# Fitting a nanobody to the archaeal protein B6U71_00955

This site on the archaeal UPF0179 protein B6U71_00955 mixes hydrophobic side chains with charged ones and with exposed backbone. A binder has to cover the greasy surface while finding partners for the polar groups it takes out of water.

Target sequence: MITLIGKALAEEGLEFQYRGPLMECRTCKLKNVCFNLDEGKWYRITKIRDKEHDCKIHEGGKVVTVEVEEIPVPIIISAKNVVEGETITYKPVSCRDTKCEYYPLCHPIGLREGDKIKIVKVLENVECDKKNLKKVLVTW

Starting nanobody (VHH): QVQLQESGGGLVQPGGSLRLSCAASGFTVSNYVMYWVRQAPEKGLEWVSTISLYEGSTYYKDSVKGRFTVSRDNAKNTLYLQMNSLKPEDAAQYYCAKNVGIDPGGHADLDSRGQGTQVTVSS

In silico complex, binder last:
């Protein structure tokens, strides 16, 4: 999969979250390549292609073409029926405490209730008022 | 509130070593992909290393591979960068970062980095 990344950060092995397009990029002739990723998903740069393009937004004014792969995303879900390798229907944790250190994992960007997620790895139990939570790596 | 505090920088001679620390509060470092980045005068921000949750756990910029080692201590909630065989080109302000989001606008989210720690290498 191909995208454009600011030259200063373009290195093989860099992992990043795609945050979606900026309003300034709507008129850019490169937008179809830059907008090629899914918001909230994580990617790793696997190859740098040496073709550069001008970009008025990125530091240094340059972007480079890179090859990326999607990588699993850490989230927190209920511990019930969590088995590595299984595909489950995503249900967000009901707690909405936005001050909690775990909030971004309990309410991850890009996932909605009902989405099918594959459990790639079970990481750890999470102590919370909900009590039966686990941190997992998922794909969808 | 998320806070990151880098320390351990200083002045060393070429070939010397330093160990940088990044003390985190307001979040648990093992829950995130964590980064070391650096910025030299008149240069943009440069990625140095990543510690990931999966697939071998650590990655490095080619020019530091074999010389730098990233690690973490979960009990202390602290990220480390061991820098050996330092070169003049390694001199920079070093930052740890929790969330490097990249978008077509080129915005790395630098709000999740600390104040940085200066590494100076002089002959």
């Amino acid at each position: 999969m191909i995208t454009l990344i600011g030259k200063a950060l373009a290195e093989e092995g860099l992992e990043f979250q795609y945050r979606g397009p900026l309003m300034e990029c709507r008129t850019c002739k490169l937008k179809n390549v830059c907008f090629n990723l899914d918001e909230g998903k994580w990617y790793r740069i696997t190859k740098i292609r040496d073709k550069e393009h001008d970009c008025k937004i990125h530091e240094g004014g340059k972007v480079v073409t890179v090859e990326v792969e999607e990588i699993p995303v850490p989230i927190i879900i209920s511990a019930k029926n969590v088995v590595e390798g299984e595909t489950i229907t995503y249900k967000p944790v009901s707690c909405r405490d936005t001050k909690c250190e775990y909030y971004p994992l309990c309410h991850p960007i890009g996932l909605r209730e009902g989405d099918k997620i594959k459990i790639v790895k079970v990481l750890e139990n999470v102590e919370c008022d909900k009590k039966n939570l686990k941190k997992v790596l998922v794909t969808w | 509130q998320v806070q990151l505090q880098e320390s351990g920088g200083g002045l060393v001679q070429p070939g010397g070593s330093l160990r940088l620390s990044c003390a985190a509060s307001g979040f648990t470092v093992s829950n995130y992909v964590m980064y070391w980045v650096r910025q030299a005068p008149e240069k943009g921000l440069e990625w140095v290393s990543t510690i990931s949750l999966y697939e071998g756990s650590t990655y490095y910029k080619d020019s530091v591979k074999g010389r730098f080692t990233v690690s973490r201590d979960n009990a202390k909630n602290t990220l480390y960068l061991q820098m050996n065989s330092l070169k003049p080109e390694d001199a920079a302000q070093y930052y740890c970062a929790k969330n490097v989001g990249i978008d077509p606008g080129g915005h790395a989210d630098l709000d999740s980095r600390g104040q940085g720690t200066q590494v100076t290498v002089s002959s």

Numbering runs sequentially along each chain and follows no antibody scheme. The structures and the direction of each change in binding are computed, and none has been checked by experiment.

## 1. Histidine 107 to arginine

Changing histidine 107 to arginine in CDR3 reduces predicted binding. The histidine only grazes target Ile57, and the arginine cannot be placed reliably, so the contacts offer no explanation. The starting sequence remains the working design.

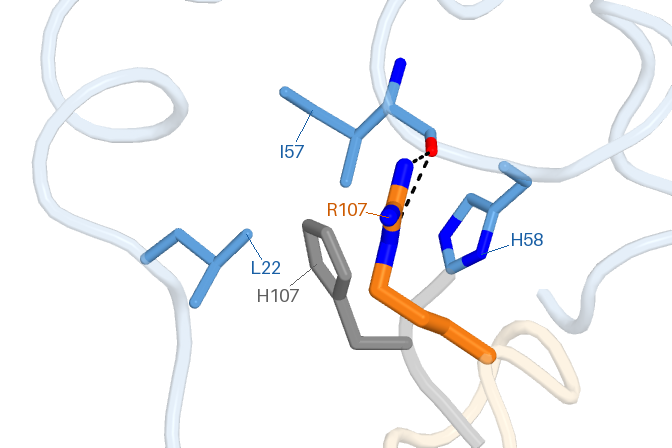
Histidine 107 (gray) to arginine (orange), with target Leu22, Ile57 and His58 in blue. The close-ups each come from a single predicted structure, whose polar contacts are dashed; the text follows the consensus of the predictions, so the two can differ.

## 2. Tyrosine 54 to arginine

Tyrosine 54 to arginine, in CDR2, comes out behind in the prediction. The ring rests against target Leu137, whereas the arginine has no well-defined position. A flexible, charged side chain is probably a poor cover for leucine, and Tyr54 stays.

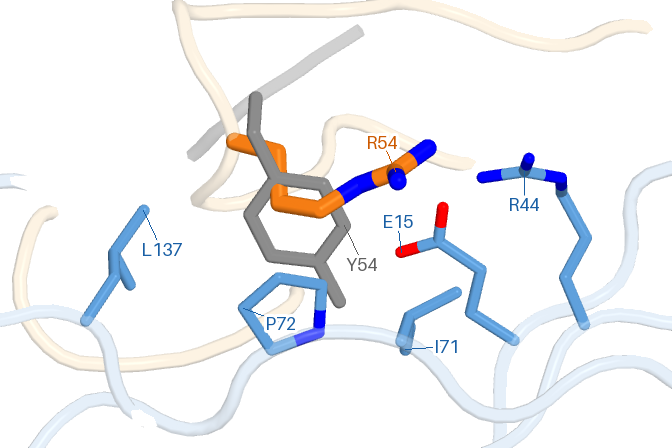
Tyrosine 54 to arginine, with target Glu15, Arg44, Ile71, Pro72 and Leu137.

## 3. Aspartate 109 to phenylalanine

Aspartate 109 to phenylalanine leaves predicted binding essentially unchanged. This CDR3 residue trades a salt bridge with target Arg19 for packing against the same arginine, and one interaction may compensate for the other. The working design keeps aspartate.

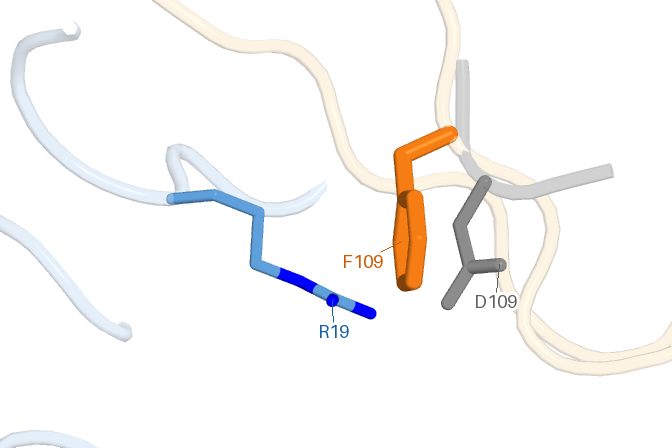
Aspartate 109 to phenylalanine, beside target Arg19.

## 4. Valine 33 to tyrosine

With valine 33 changed to tyrosine in CDR1, predicted binding is improved. Valine reaches only target Trp42, while tyrosine also lies against Glu15, Ile71 and Pro74. The larger ring seems to fill space that valine leaves open, outweighing a lost contact between binder Tyr35 and target Leu14. Tyr33 is carried forward.

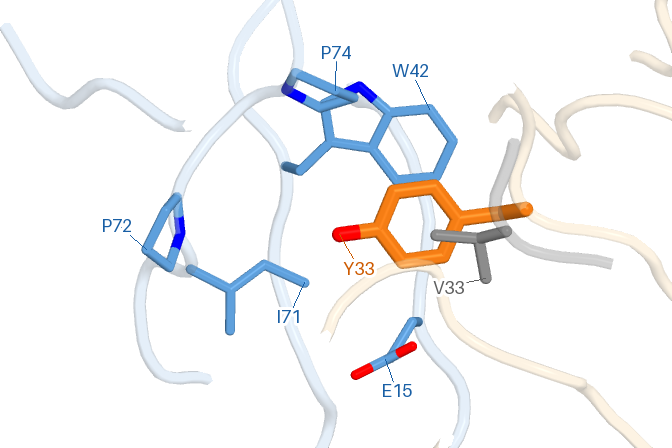
Valine 33 to tyrosine, among target Glu15, Trp42, Ile71, Pro72 and Pro74.

## 5. Histidine 107 to arginine

On the Tyr33 background, histidine 107 to arginine comes out about level in the prediction. Here the histidine packs against target His58 and makes a backbone hydrogen bond to it, while arginine merely brushes Leu9, Leu22 and His58. The contacts do not show why this loss is tolerated. His107 stays.

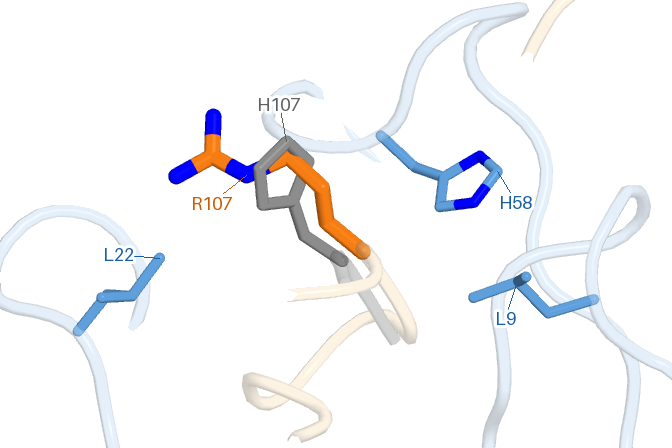
Histidine 107 to arginine, with target Leu9, Leu22 and His58.

## 6. Glycine 101 to glutamate

Predicted binding is reduced by changing glycine 101 to glutamate in CDR3. Glycine scarcely meets target Gln17 and Arg19, and glutamate adds packing and a salt bridge to Arg19. However, binder Asp111 loses its own bridge to that arginine, and binder Tyr33 and Ile102 lose contact with target Pro74 and Leu9, respectively. The new acid may be competing for a partner already taken. Glycine is retained.

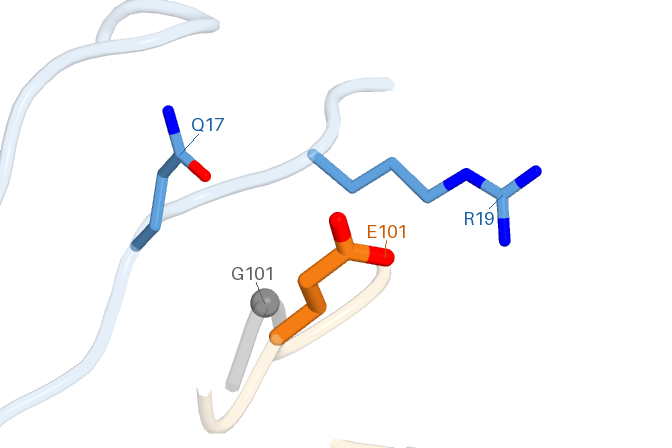
Glycine 101 to glutamate, with target Gln17 and Arg19.

## 7. Glutamate 55 to lysine

Glutamate 55 to lysine, in CDR2, falls behind in the prediction and is set aside. Neither side chain holds a persistent target contact in this comparison. Target Lys121 is nearby, so charge repulsion is possible, but the contacts do not establish it.

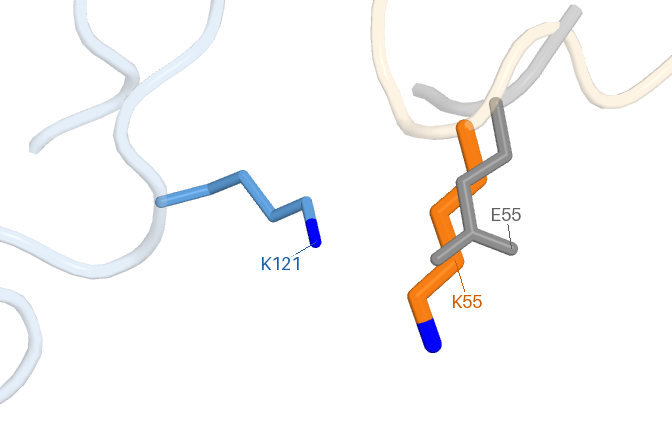
Glutamate 55 to lysine, with target Lys121.

## 8. Proline 104 to glycine

Proline 104 to glycine, in CDR3, comes out ahead in the prediction. Proline sits against target Tyr18, Gly20, Pro21, Cys34 and Phe35. Glycine gives up that packing and forms a backbone-to-backbone hydrogen bond with Gly20, while binder Asn31 and Asp109 gain packing against target Tyr102 and Arg19, respectively. Glycine has the amide hydrogen and flexibility that proline lacks, which may let the two loops fit together better. Gly104 joins the working design.

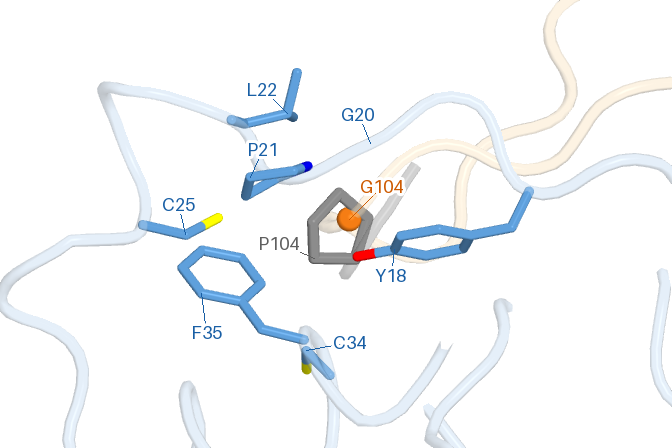
Proline 104 to glycine, with target Tyr18, Gly20, Pro21, Cys34 and Phe35.

## 9. Leucine 110 to phenylalanine

Leucine 110 to phenylalanine makes no clear difference to predicted binding. Neither residue engages the target consistently from this CDR3 position. Contacts shift elsewhere, including the loss of a salt bridge between binder Glu55 and target Lys121, with no evident net effect. Leucine stays.

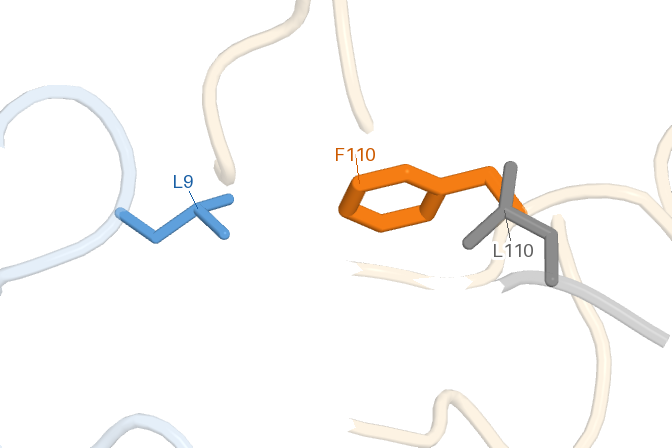
Leucine 110 to phenylalanine, with target Leu9.

## 10. Histidine 107 to arginine

With Tyr33 and Gly104 in place, histidine 107 to arginine improves predicted binding. Both residues pack against target Ile57 and His58, and arginine actually loses a hydrogen bond to His58, so the contacts alone do not explain the gain. Only Gly104 distinguishes this background from that of variant 5, suggesting that the more flexible loop lets arginine settle against the target. Arg107 is carried forward.

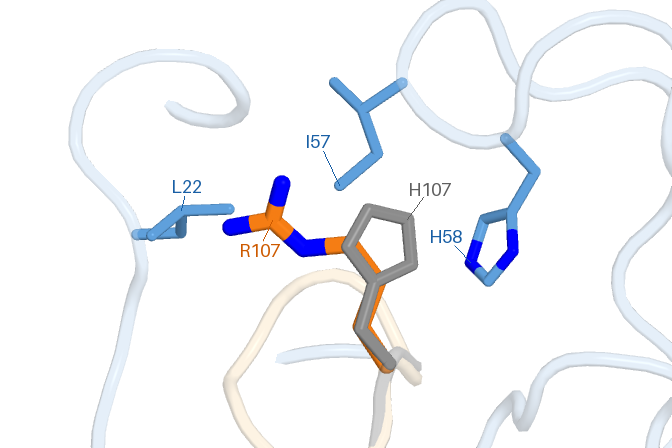
Histidine 107 to arginine, near target Leu22, Ile57 and His58.

## 11. Aspartate 109 to threonine

Predicted binding is about the same after changing aspartate 109 to threonine. Aspartate meets target Arg19 through packing, a salt bridge and a backbone hydrogen bond, whereas threonine offers only hydrogen bonding. The charge appears dispensable, perhaps because binder Asp111 also pairs with Arg19. Asp109 remains.

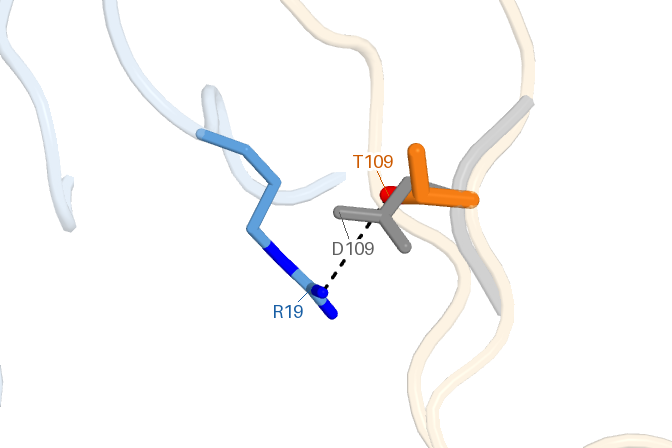
Aspartate 109 to threonine, beside target Arg19.

## 12. Leucine 53 to aspartate

Leucine 53 to aspartate, in CDR2, roughly ties with the working design in the prediction. Hydrophobic contact with target Pro74 gives way to a salt bridge with Lys135. The two seem to be of similar value, and leucine is kept.

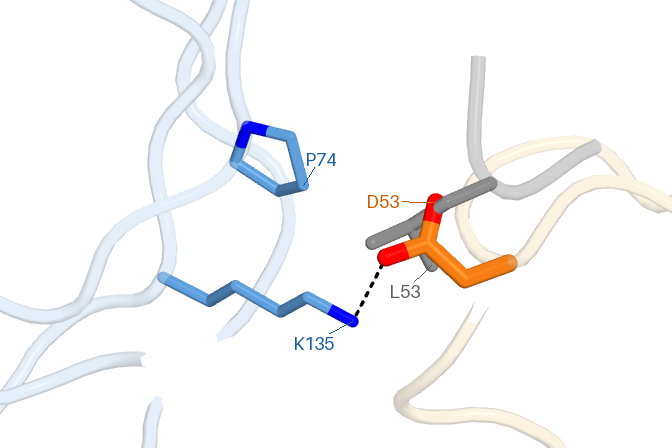
Leucine 53 to aspartate, with target Pro74 and Lys135.

## 13. Leucine 110 to phenylalanine

On the Arg107 background, leucine 110 to phenylalanine leaves predicted binding effectively unchanged. Neither side chain makes a lasting target contact, so the larger ring presumably has nothing to cover. It is not adopted.

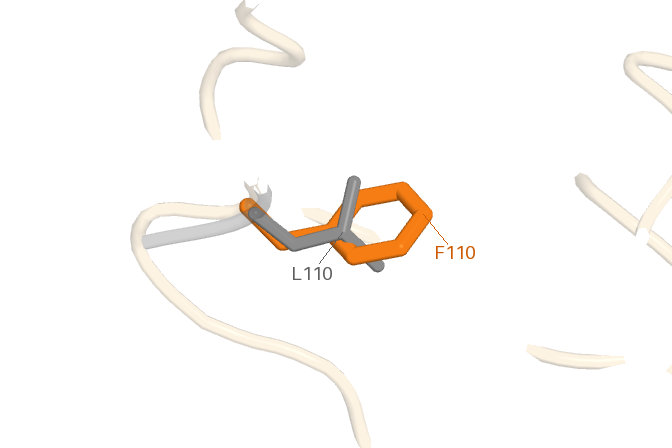
Leucine 110 to phenylalanine, with no target residue close enough to draw.

## 14. Alanine 108 to serine

Alanine 108 to serine, in CDR3, greatly reduces predicted binding. Both residues lie against Leu9 in a target helix. Elsewhere, binder Ile102 gains contact with Leu9 and binder Asp109 loses its packing against target Arg19. These shifts look small for so large an effect, and one plausible cause is the cost of burying a hydroxyl against leucine. Alanine stays.

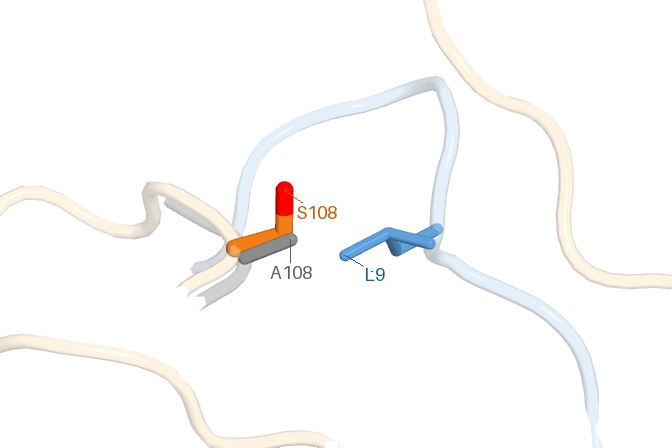
Alanine 108 to serine, against target Leu9.

## 15. Tyrosine 59 to phenylalanine

Changing tyrosine 59 to phenylalanine in CDR2 is about neutral in the prediction. Tyrosine packs against target Glu15 and hydrogen-bonds to Arg44, while phenylalanine lies across Gly13, Glu15 and Arg44. Ring packing apparently makes up for the missing hydroxyl. Tyr59 is retained.

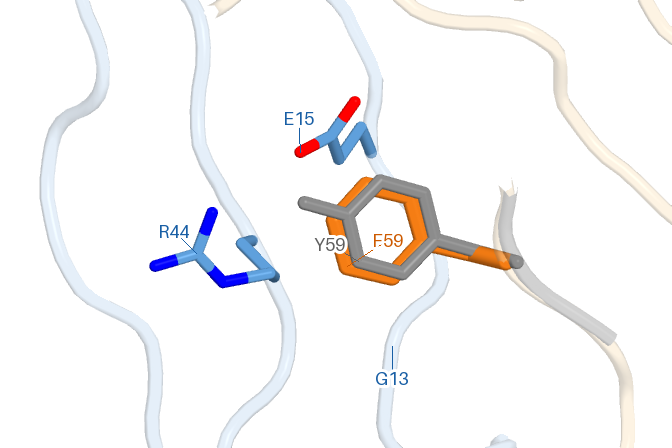
Tyrosine 59 to phenylalanine, with target Gly13, Glu15 and Arg44.

## 16. Glycine 101 to glutamate

In the loop carrying Gly104 and Arg107, glycine 101 to glutamate comes out behind in the prediction. As in variant 6, glancing contacts give way to a salt bridge with target Arg19, and binder Asp111 loses its own. Binder Asp109 also loses its packing and backbone hydrogen bond there, which supports the idea of competition. Gly101 stays.

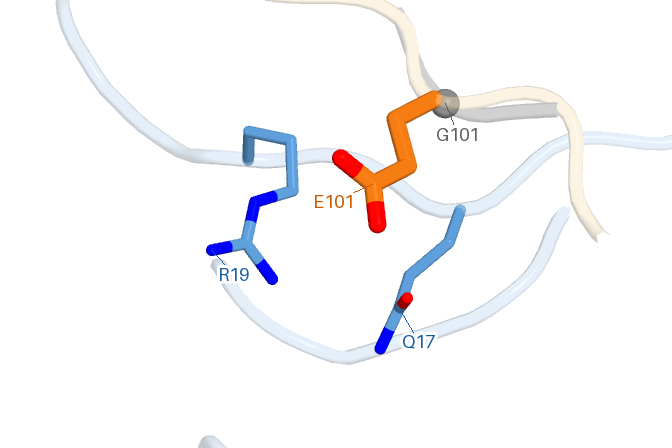
Glycine 101 to glutamate, near target Gln17 and Arg19.

## 17. Glycine 104 to valine

Glycine 104 to valine reduces predicted binding. Valine keeps the backbone bond to target Gly20 and adds broad packing, including against Tyr18, Leu22 and Phe35, but binder Arg107 comes away from target Ile57 and His58. Bulk here, whether valine or proline, may keep the rest of the loop from seating well. Glycine is kept.

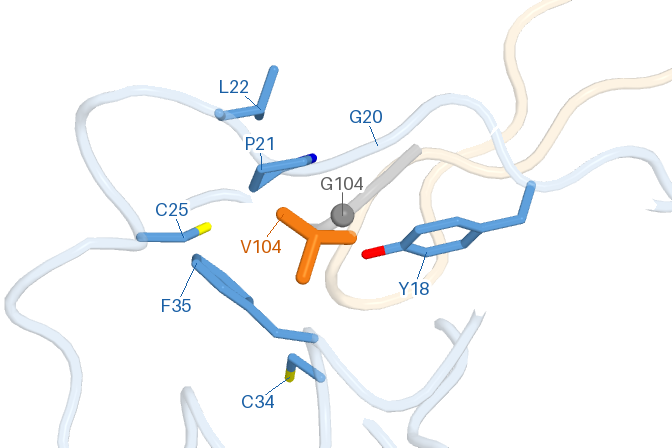
Glycine 104 to valine, among target Tyr18, Gly20, Pro21, Leu22, Cys25, Cys34 and Phe35.

## What this target wants from a binder

The best design is variant 10, which combines Tyr33, Gly104 and Arg107. It comes out far ahead of the start in the prediction, and its interface is modelled with moderate confidence.

Final sequence: QVQLQESGGGLVQPGGSLRLSCAASGFTVSNYYMYWVRQAPEKGLEWVSTISLYEGSTYYKDSVKGRFTVSRDNAKNTLYLQMNSLKPEDAAQYYCAKNVGIDGGGRADLDSRGQGTQVTVSS

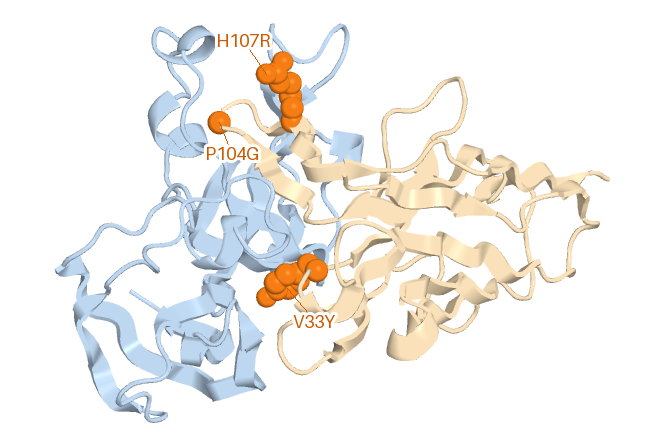
The final complex, with the target pale blue, the binder pale orange and the side chains that differ from the start as orange spheres.

The predictions favor a CDR3 that lays its backbone along the target, with binder Val100, Ile102 and Gly104 hydrogen-bonding to the stretch from target Gln17 to Gly20. They prefer glycine at binder positions 101 and 104, and a small nonpolar residue at 108 against target Leu9. Arginine at 107 is favored only with Gly104 present.

Outside CDR3, they favor aromatic rings: tyrosine at 33 against target Trp42, Ile71 and Pro74, and tyrosine at 54 against Leu137. Either tyrosine or phenylalanine serves at 59, and binder positions 53, 109 and 110 tolerate the substitutions tried.

The predictions argue against a hydroxyl at 108 above all, and also against bulk at 104, positive charge at 54 or 55, and an extra acid at 101 beside the already paired target Arg19.